User: The target is peroxisomal membrane protein 11C from Caenogastropoda: MSSLVKVLESYRGKDRTIRLFTYAFMYLGGKGNTPLQAKFRKLSAELGACRVVLRLFDDYSMLALNLANSFGLKEPNWLLRPFEVVANILYQLYYPVEHIAWLRDKGVLPGNSGVFWLLGTIIWAGSLTAEIIKCLINLHINSLKTQKLKKQRYLEKTEDRENNSQQEKLIEENLEKLRLQRRDLILNVIQSAADLTNAISWLPKGFLWSQKLHPSANGLFGMLATLIMLHRNWPSS
The starting minibinder is: LKAIVRAIKKLIAKFKKMSKKSRKKVARAKRRVSSSSSSSSDSDEEELSNLKFEIFLLAILMIPAKAALKLLSMFEKKLDSE

This is the structural model for those sequences.
């Protein structure tokens, strides 16, 4: 079975595929007045709305994960722990805020939906910021661990002791794990920064580049983030 | 909402104090490392690296903390107007 079929058969893969086309049509639609551009913007809006409906059912799975992990309170690194907790709380809060905004948009609940859409965007921007900070802390930790293992590897090779082969094998395995972790952390920073750029652009006027990005730029950043998500989670075949 | 704003202001003040402290520690650590003509210990090099990262992290944290204050102020005004 091809890797593309595996992606399209999974819930997460389907969601990310819809996300990719949402942003691709946002890029193609831009701001122009042609009938074709208007059709692209309509397709982008419909695919984006589909994702809002999909997220209606994510609350309980997110809550279960957070309760199993105590929202990150069990993280042993004191520097990393507060950012993990903040990120997990913001991830959890996003869903009910979006649900209320969506229900008010659809007339099921009375009241102004705009306040809740704004609050959701603020929560999303905060979660992305916390995620980037977590990645930066983990990259620093990864660098220290890598330096220690490289020094240990050098000392083991120069001492020429019996039974070194199992220690050298374990050291090389751990160095490879750290290398893969570092690559994933860097990709996550780029992914989160691309999404944060979009989140900030949708905040009220007067904050950084809010309301100043062309919709095609929003599409490009969203596509970049989504392609990185697909790459990081691409199934082995 | 106002309680969150006060907490963020306290956090910003704490970050500034910690950054000043860490800069003093970096200056002392750099003198120890540079005065060693033969080598520096692994613990001295790790300490300097951790202190430099701490200063970097505190500077990075100041940006979103100040941004959060501005965003919460803008959000509060929007709620009051509605």
């Amino acid at each position: 079975m091809s890797s593309l079929v595996k992606v399209l058969e999974s819930y997460r893969g389907k969601d990310r595929t819809i996300r990719l086309f949402t942003y691709a049509f946002m890029y193609l639609g831009g701001k122009g007045n042609t009938p074709l551009q208007a059709k692209f913007r309509k397709l982008s809006a419909e695919l984006g709305a589909c994702r809002v409906v999909l997220r209606l059912f994510d609350d309980y799975s997110m809550l279960a994960l957070n309760l199993a992990n105590s929202f990150g309170l069990k993280e042993p690194n004191w520097l990393l722990r507060p950012f993990e907790v903040v990120a997990n709380i913001l991830y959890q809060l996003y869903y009910p805020v979006e649900h209320i905004a969506w229900l008010r948009d659809k007339g099921v609940l009375p009241g102004n939906s705009g306040v809740f859409w704004l609050l959701g965007t603020i929560i999303w921007a905060g979660s992305l910021t916390a995620e980037i900070i977590k990645c930066l802390i983990n990259l620093h930790i990864n660098s220290l661990k890598t330096q220690k293992l490289k020094k240990q590897r050098y000392l083991e090779k120069t001492e020429d002791r019996e039974n070194n082969s199992q220690q050298e094998k374990l050291i090389e395995e751990n160095l490879e794990k750290l290398r893969l972790q570092r690559r994933d952390l860097i990709l996550n920073v780029i992914q989160s920064a691309a999404d944060l750029t979009n989140a900030i652009s949708w905040l009220p006027k007067g904050f950084l580049w809010s309301q100043k990005l062309h919709p095609s730029a929003n599409g490009l950043f969203g596509m970049l983030a989504t392609l990185i998500m697909l790459h990081r989670n691409w199934p082995s075949s | 909402l106002k309680a969150i704003v006060r907490a963020i202001k306290k956090l910003i003040a704490k970050f500034k104090k910690m950054s000043k402290k860490s800069r003093k520690k970096v200056a002392r650590a750099k003198r120890r490392v540079s005065s060693s003509s033969s080598s520096s210990s692994d613990s001295d090099e790790e300490e300097l690296s951790n202190l430099k990262f701490e200063i970097f992290l505190l500077a990075i944290l100041m940006i979103p903390a100040k941004a959060a204050l501005k965003l919460l102020s803008m959000f509060e005004k929007k709620l009051d107007s509605e």
Where do they meet?

Model: Every structure and outcome here comes from computer prediction rather than experiment. The binder's second helix lies along a largely hydrophobic surface that includes target residues L79, V115, L118, L136, I137 and F207. At one end, binder D42 and E46 form salt bridges with target K151 and K148. At the other, binder E82 hydrogen bonds to target N112.

User: What does F to H at position 53 do?

Model: It is predicted to weaken binding greatly. Binder F53 rests against target L136, I137 and H140, whereas the histidine candidate cannot be placed reliably. A smaller, more polar ring probably suits this greasy patch poorly. The starting design remains the current lead.

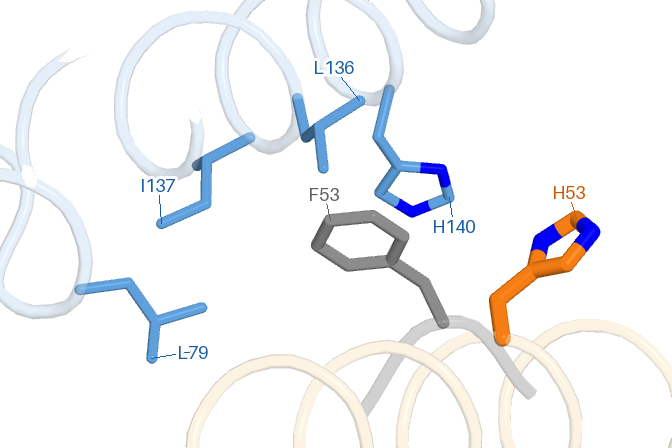
F to H at position 53, with the old side chain gray, the new one orange, and target L79, L136, I137 and H140 blue. The close-ups each come from a single predicted structure, whose polar contacts are dashed; the description keeps to bonds found in a majority of the models.

User: What about E to M at position 46, L to V at position 57 and E to W at position 82?

Model: Predicted affinity is far lower, with no dependable pose. The original residues supply a salt bridge to target K148, packing against L79 and I137, and a hydrogen bond to N112, respectively. Losing any of these could matter.

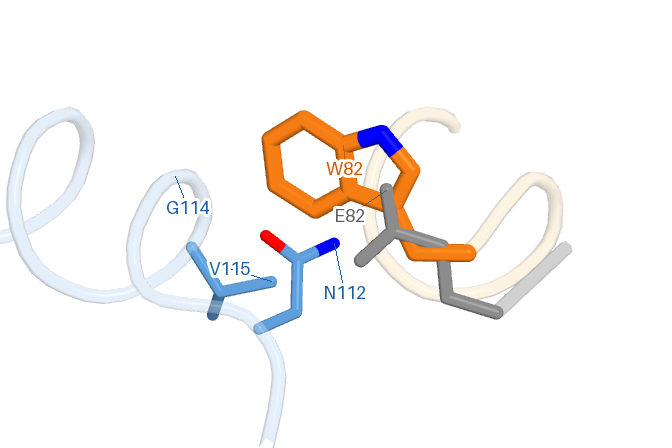
E to W at position 82, beside target N112, G114 and V115.

User: And E to M at position 54?

Model: This candidate is predicted to bind better and becomes the current lead. The glutamate has no lasting partner, while methionine reaches target loop residues W78 and L79, plausibly extending the hydrophobic interface. Binder E46 also gains contact with target L144.

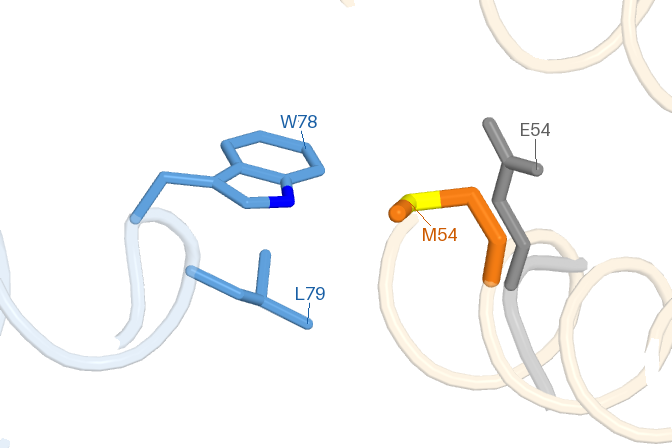
E to M at position 54, beside target W78 and L79.

User: S to A at position 49?

Model: Predicted affinity is about the same, so serine stays. Either side chain only grazes target H140 and L144, suggesting that the hydroxyl contributes little.

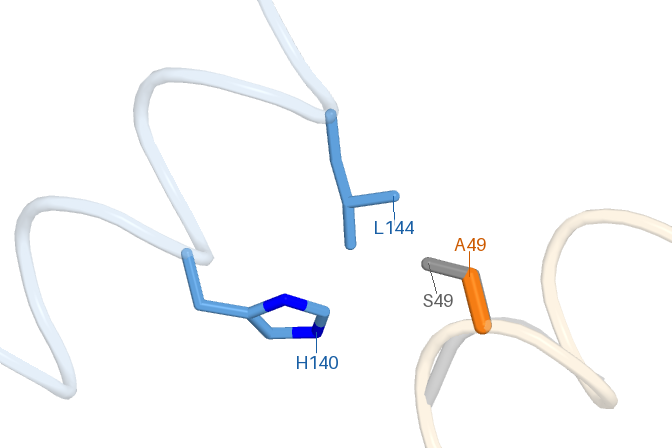
S to A at position 49, near target H140 and L144.

User: How does A to Q at position 67 fare?

Model: The substitution is predicted to be harmless, but is not kept. Both residues lie against target F207. Binder L71 gains contact with target I122, without evident benefit.

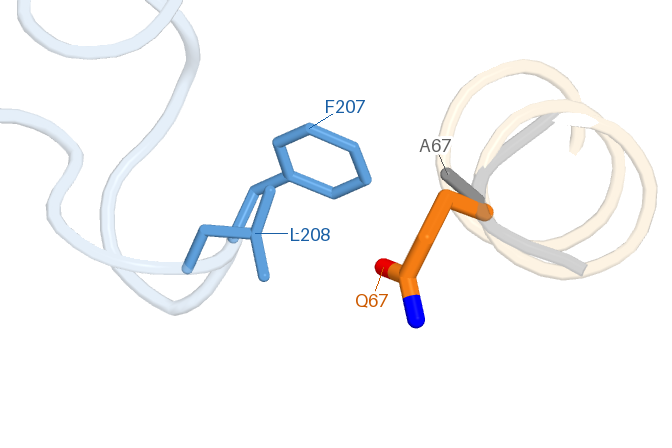
A to Q at position 67, near target F207 and L208.

User: What about F to N at position 53, A to N at position 67 and L to E at position 71?

Model: Together they are predicted to be very harmful, leaving the binder's placement uncertain. Polar groups replace side chains that cover target L136, I137, L203 and F207. Burying them is probably costly, though their separate effects are unknown.

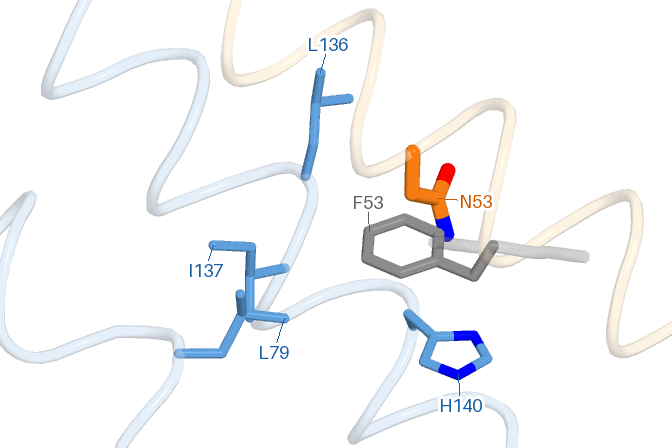
F to N at position 53, overlaid on the earlier pose with target L79, L136, I137 and H140.

User: And S to A at position 49, K to I at position 78 and E to Q at position 82?

Model: Predicted affinity is higher, and all three join M54 in the current lead. Binder A49 still only brushes the target. Binder K78 touches target V115 and L118, whereas I78 meets the nonpolar ring of target P204. Binder Q82 sheds the negative charge but keeps the hydrogen bond to target N112 and contact with V115. Since A49 alone changes little, the gain probably involves position 78, 82 or both.

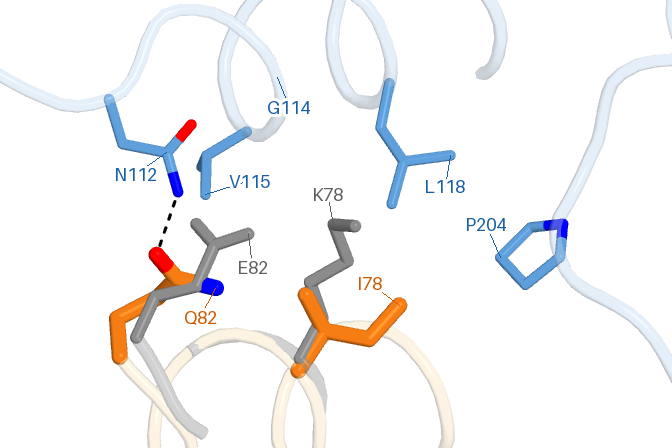
E to Q at position 82 and K to I at position 78, with target N112, G114, V115, L118 and P204.

User: What does L to V at position 57 do alone?

Model: The candidate is predicted to bind far worse, and no reliable complex emerges. Leucine spans target L79 and I137, while valine is shorter and less suited to a helix. That may also help explain the earlier result with this substitution.

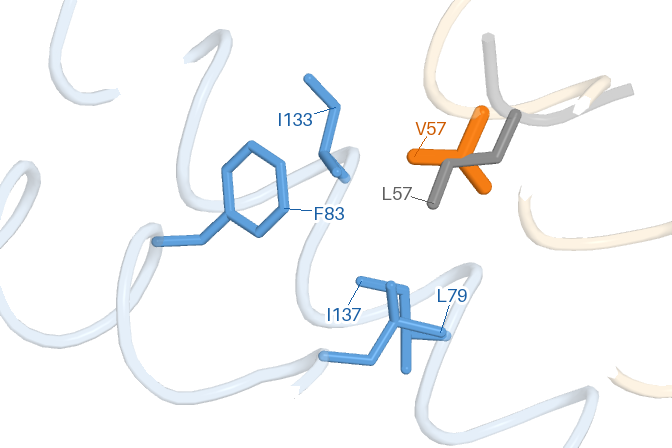
L to V at position 57, among target L79, F83, I133 and I137.

User: What about A to Q at position 67 on the current lead?

Model: Again, predicted binding is essentially unchanged, and alanine stays. Contact with target F207 persists, so the longer side chain appears to fit without adding much.

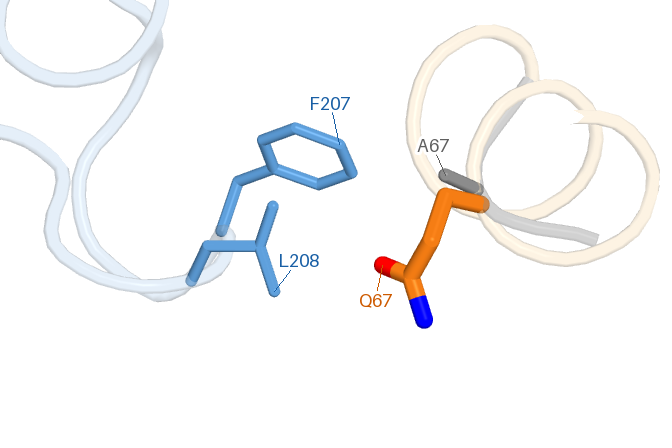
A to Q at position 67, beside target F207 and L208.

User: K to R at position 17?

Model: It is predicted to be neutral and is not carried forward. This position in the first helix keeps its positive charge, and neither residue steadily engages the target.

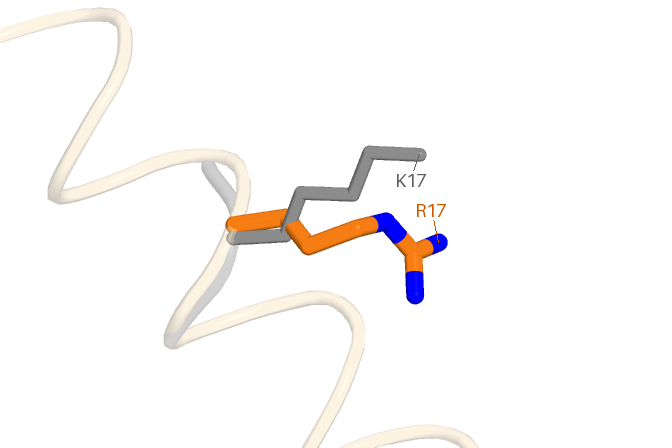
K to R at position 17, with no target residue close enough to draw.

User: L to S at position 51?

Model: Predicted affinity holds level, so the current lead stands. Although this position lies on the binding helix, neither residue has a consistent target partner, which may explain the tolerance.

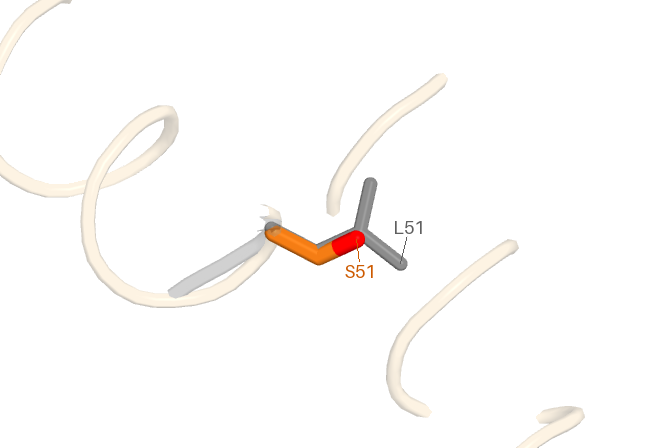
L to S at position 51, with no target residue nearby.

User: And P to V at position 64?

Model: This substitution is predicted to strengthen binding and enters the current lead. Both residues touch target T129, and binder L61 loses contact with target I133, so the contacts don't explain the gain. Valine may make the helix more regular by restoring the backbone hydrogen bond donor that proline lacks.

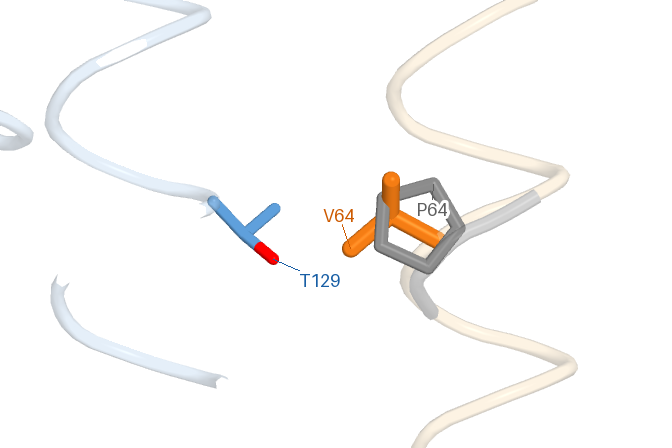
P to V at position 64, beside target T129.

User: What about A to P at position 49, F to L at position 53 and L to F at position 79?

Model: Predicted affinity is much lower, with no trustworthy pose. Proline could distort the helix, leucine may cover target L136, I137 and H140 less fully, and phenylalanine could crowd target V115. No single cause is isolated.

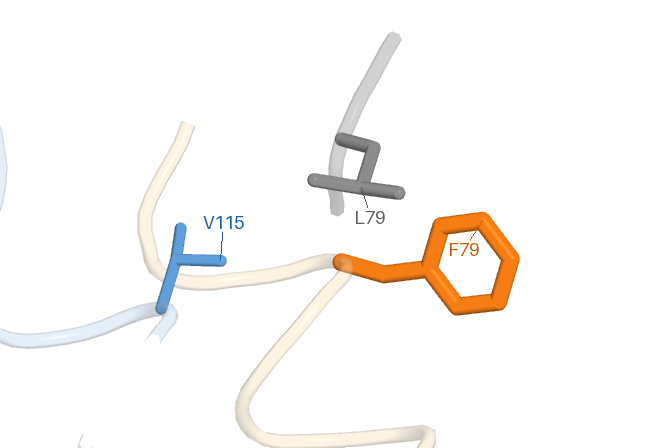
L to F at position 79, overlaid on the earlier pose with target V115.

User: A to G at position 7, R to K at position 23 and L to M at position 79?

Model: The set is predicted to be harmless, but is not adopted. Positions 7 and 23, in the first helix, lack steady target contacts before and after. Binder M79 only skims target V115 where leucine sits against it, suggesting some latitude there.

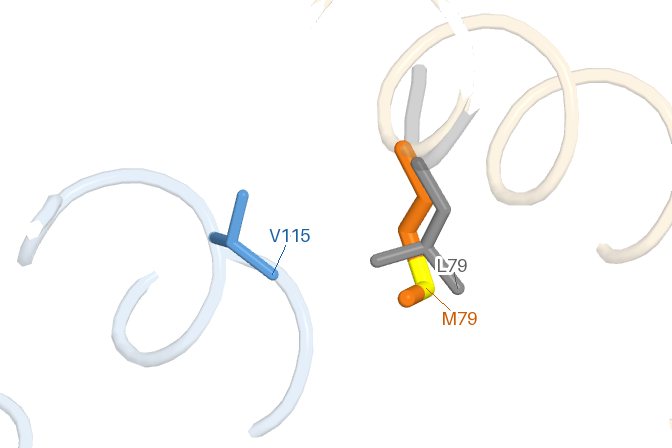
L to M at position 79, near target V115.

User: F to K at position 53?

Model: Lysine is predicted to weaken binding sharply, and the binder has no convincing placement. Trading an aromatic ring for a charge beside target L136 and I137 probably sacrifices hydrophobic packing.

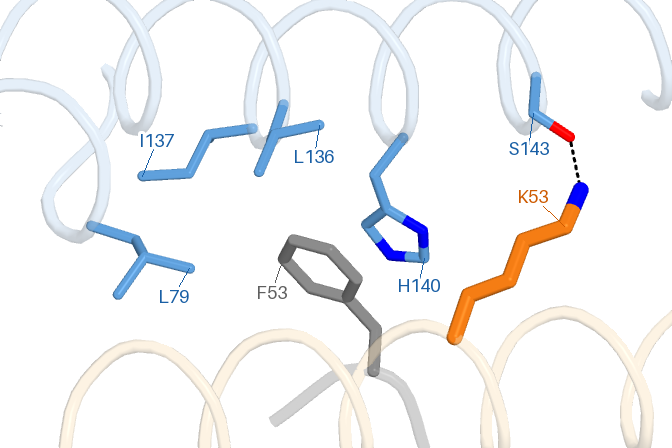
F to K at position 53, with target L79, L136, I137, H140 and S143.

User: How about N to T at position 50, L to Y at position 71 and F to Y at position 75?

Model: This candidate is predicted to bind much worse. Binder T50 keeps the hydrogen bond to target H140, and Y71 adds one to the backbone of target P204. However, positions 71 and 75 both lose target I122, binder M54 loses target W78, and binder K70 and M74 come away from target F207. The tyrosines may disturb the fit more than a new hydrogen bond repays, though threonine could also contribute.

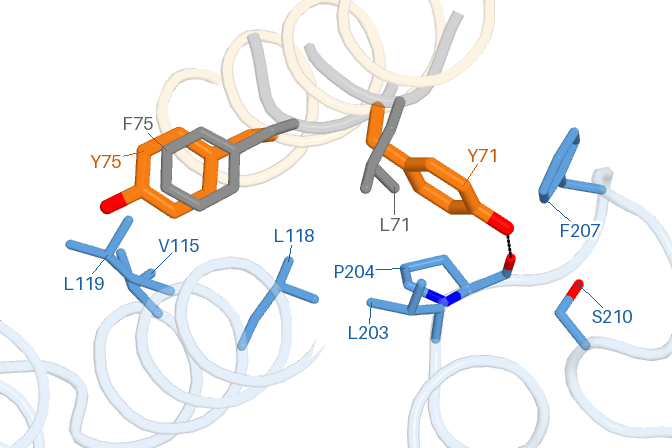
L to Y at position 71 and F to Y at position 75, with target V115, L118, L119, L203, P204, F207 and S210.

User: And A to K at position 49, F to M at position 53 and L to N at position 71?

Model: The combination is predicted to be very harmful, and its pose is uncertain. Lysine adds bulk and charge near target H140 and L144, methionine removes the ring against L136 and I137, and asparagine replaces a hydrophobic partner for I122, L203 and F207. Any of these could be responsible.

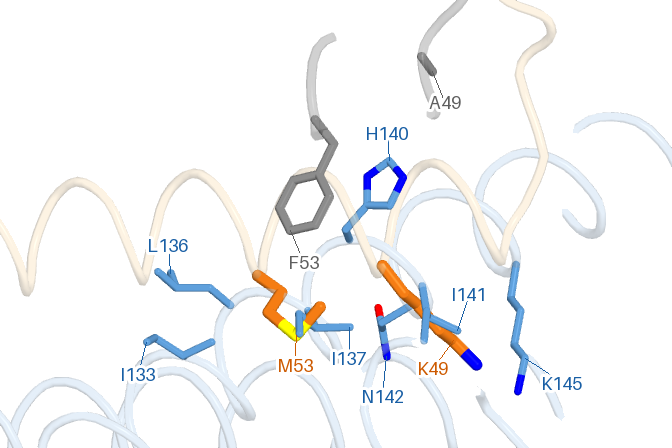
F to M at position 53 and A to K at position 49, overlaid on the earlier pose with target I133, L136, I137, H140, I141, N142 and K145.

User: Which design is best overall?

Model: The candidate carrying A49, M54, V64, I78 and Q82 has a confidently modelled interface and is predicted to bind far better than the start. Its sequence is: LKAIVRAIKKLIAKFKKMSKKSRKKVARAKRRVSSSSSSSSDSDEEELANLKFMIFLLAILMIVAKAALKLLSMFEKILDSQ

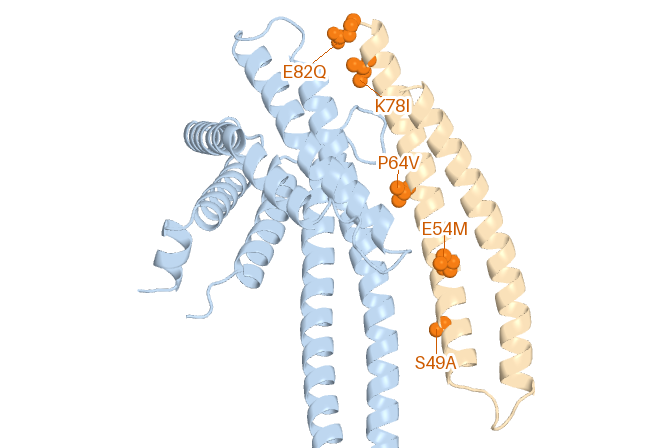
The final complex, with the target pale blue, the binder pale orange and side chains that differ from the start as orange spheres.

User: What does this target want from a binder?

Model: The predictions favor a long helix with a hydrophobic face: aromatic F53 against target L136, I137 and H140, L57 reaching target L79 and I137, and M54 against target W78 and L79. Further along, they favor valine over proline at position 64, with nonpolar L71 and F75 covering the patch around target L118, I122 and F207. Binder I78 and Q82 are supported only as part of a combination. Polar contacts frame this face, with acidic D42 and E46 meeting target lysines, and N50, K70 and Q82 making hydrogen bonds.

The predictions argue against histidine or lysine at position 53 and valine at position 57. Other replacements for F53, more polar residues at positions 71 and 75, and proline at position 49 also look risky, although that evidence comes only from combined substitutions.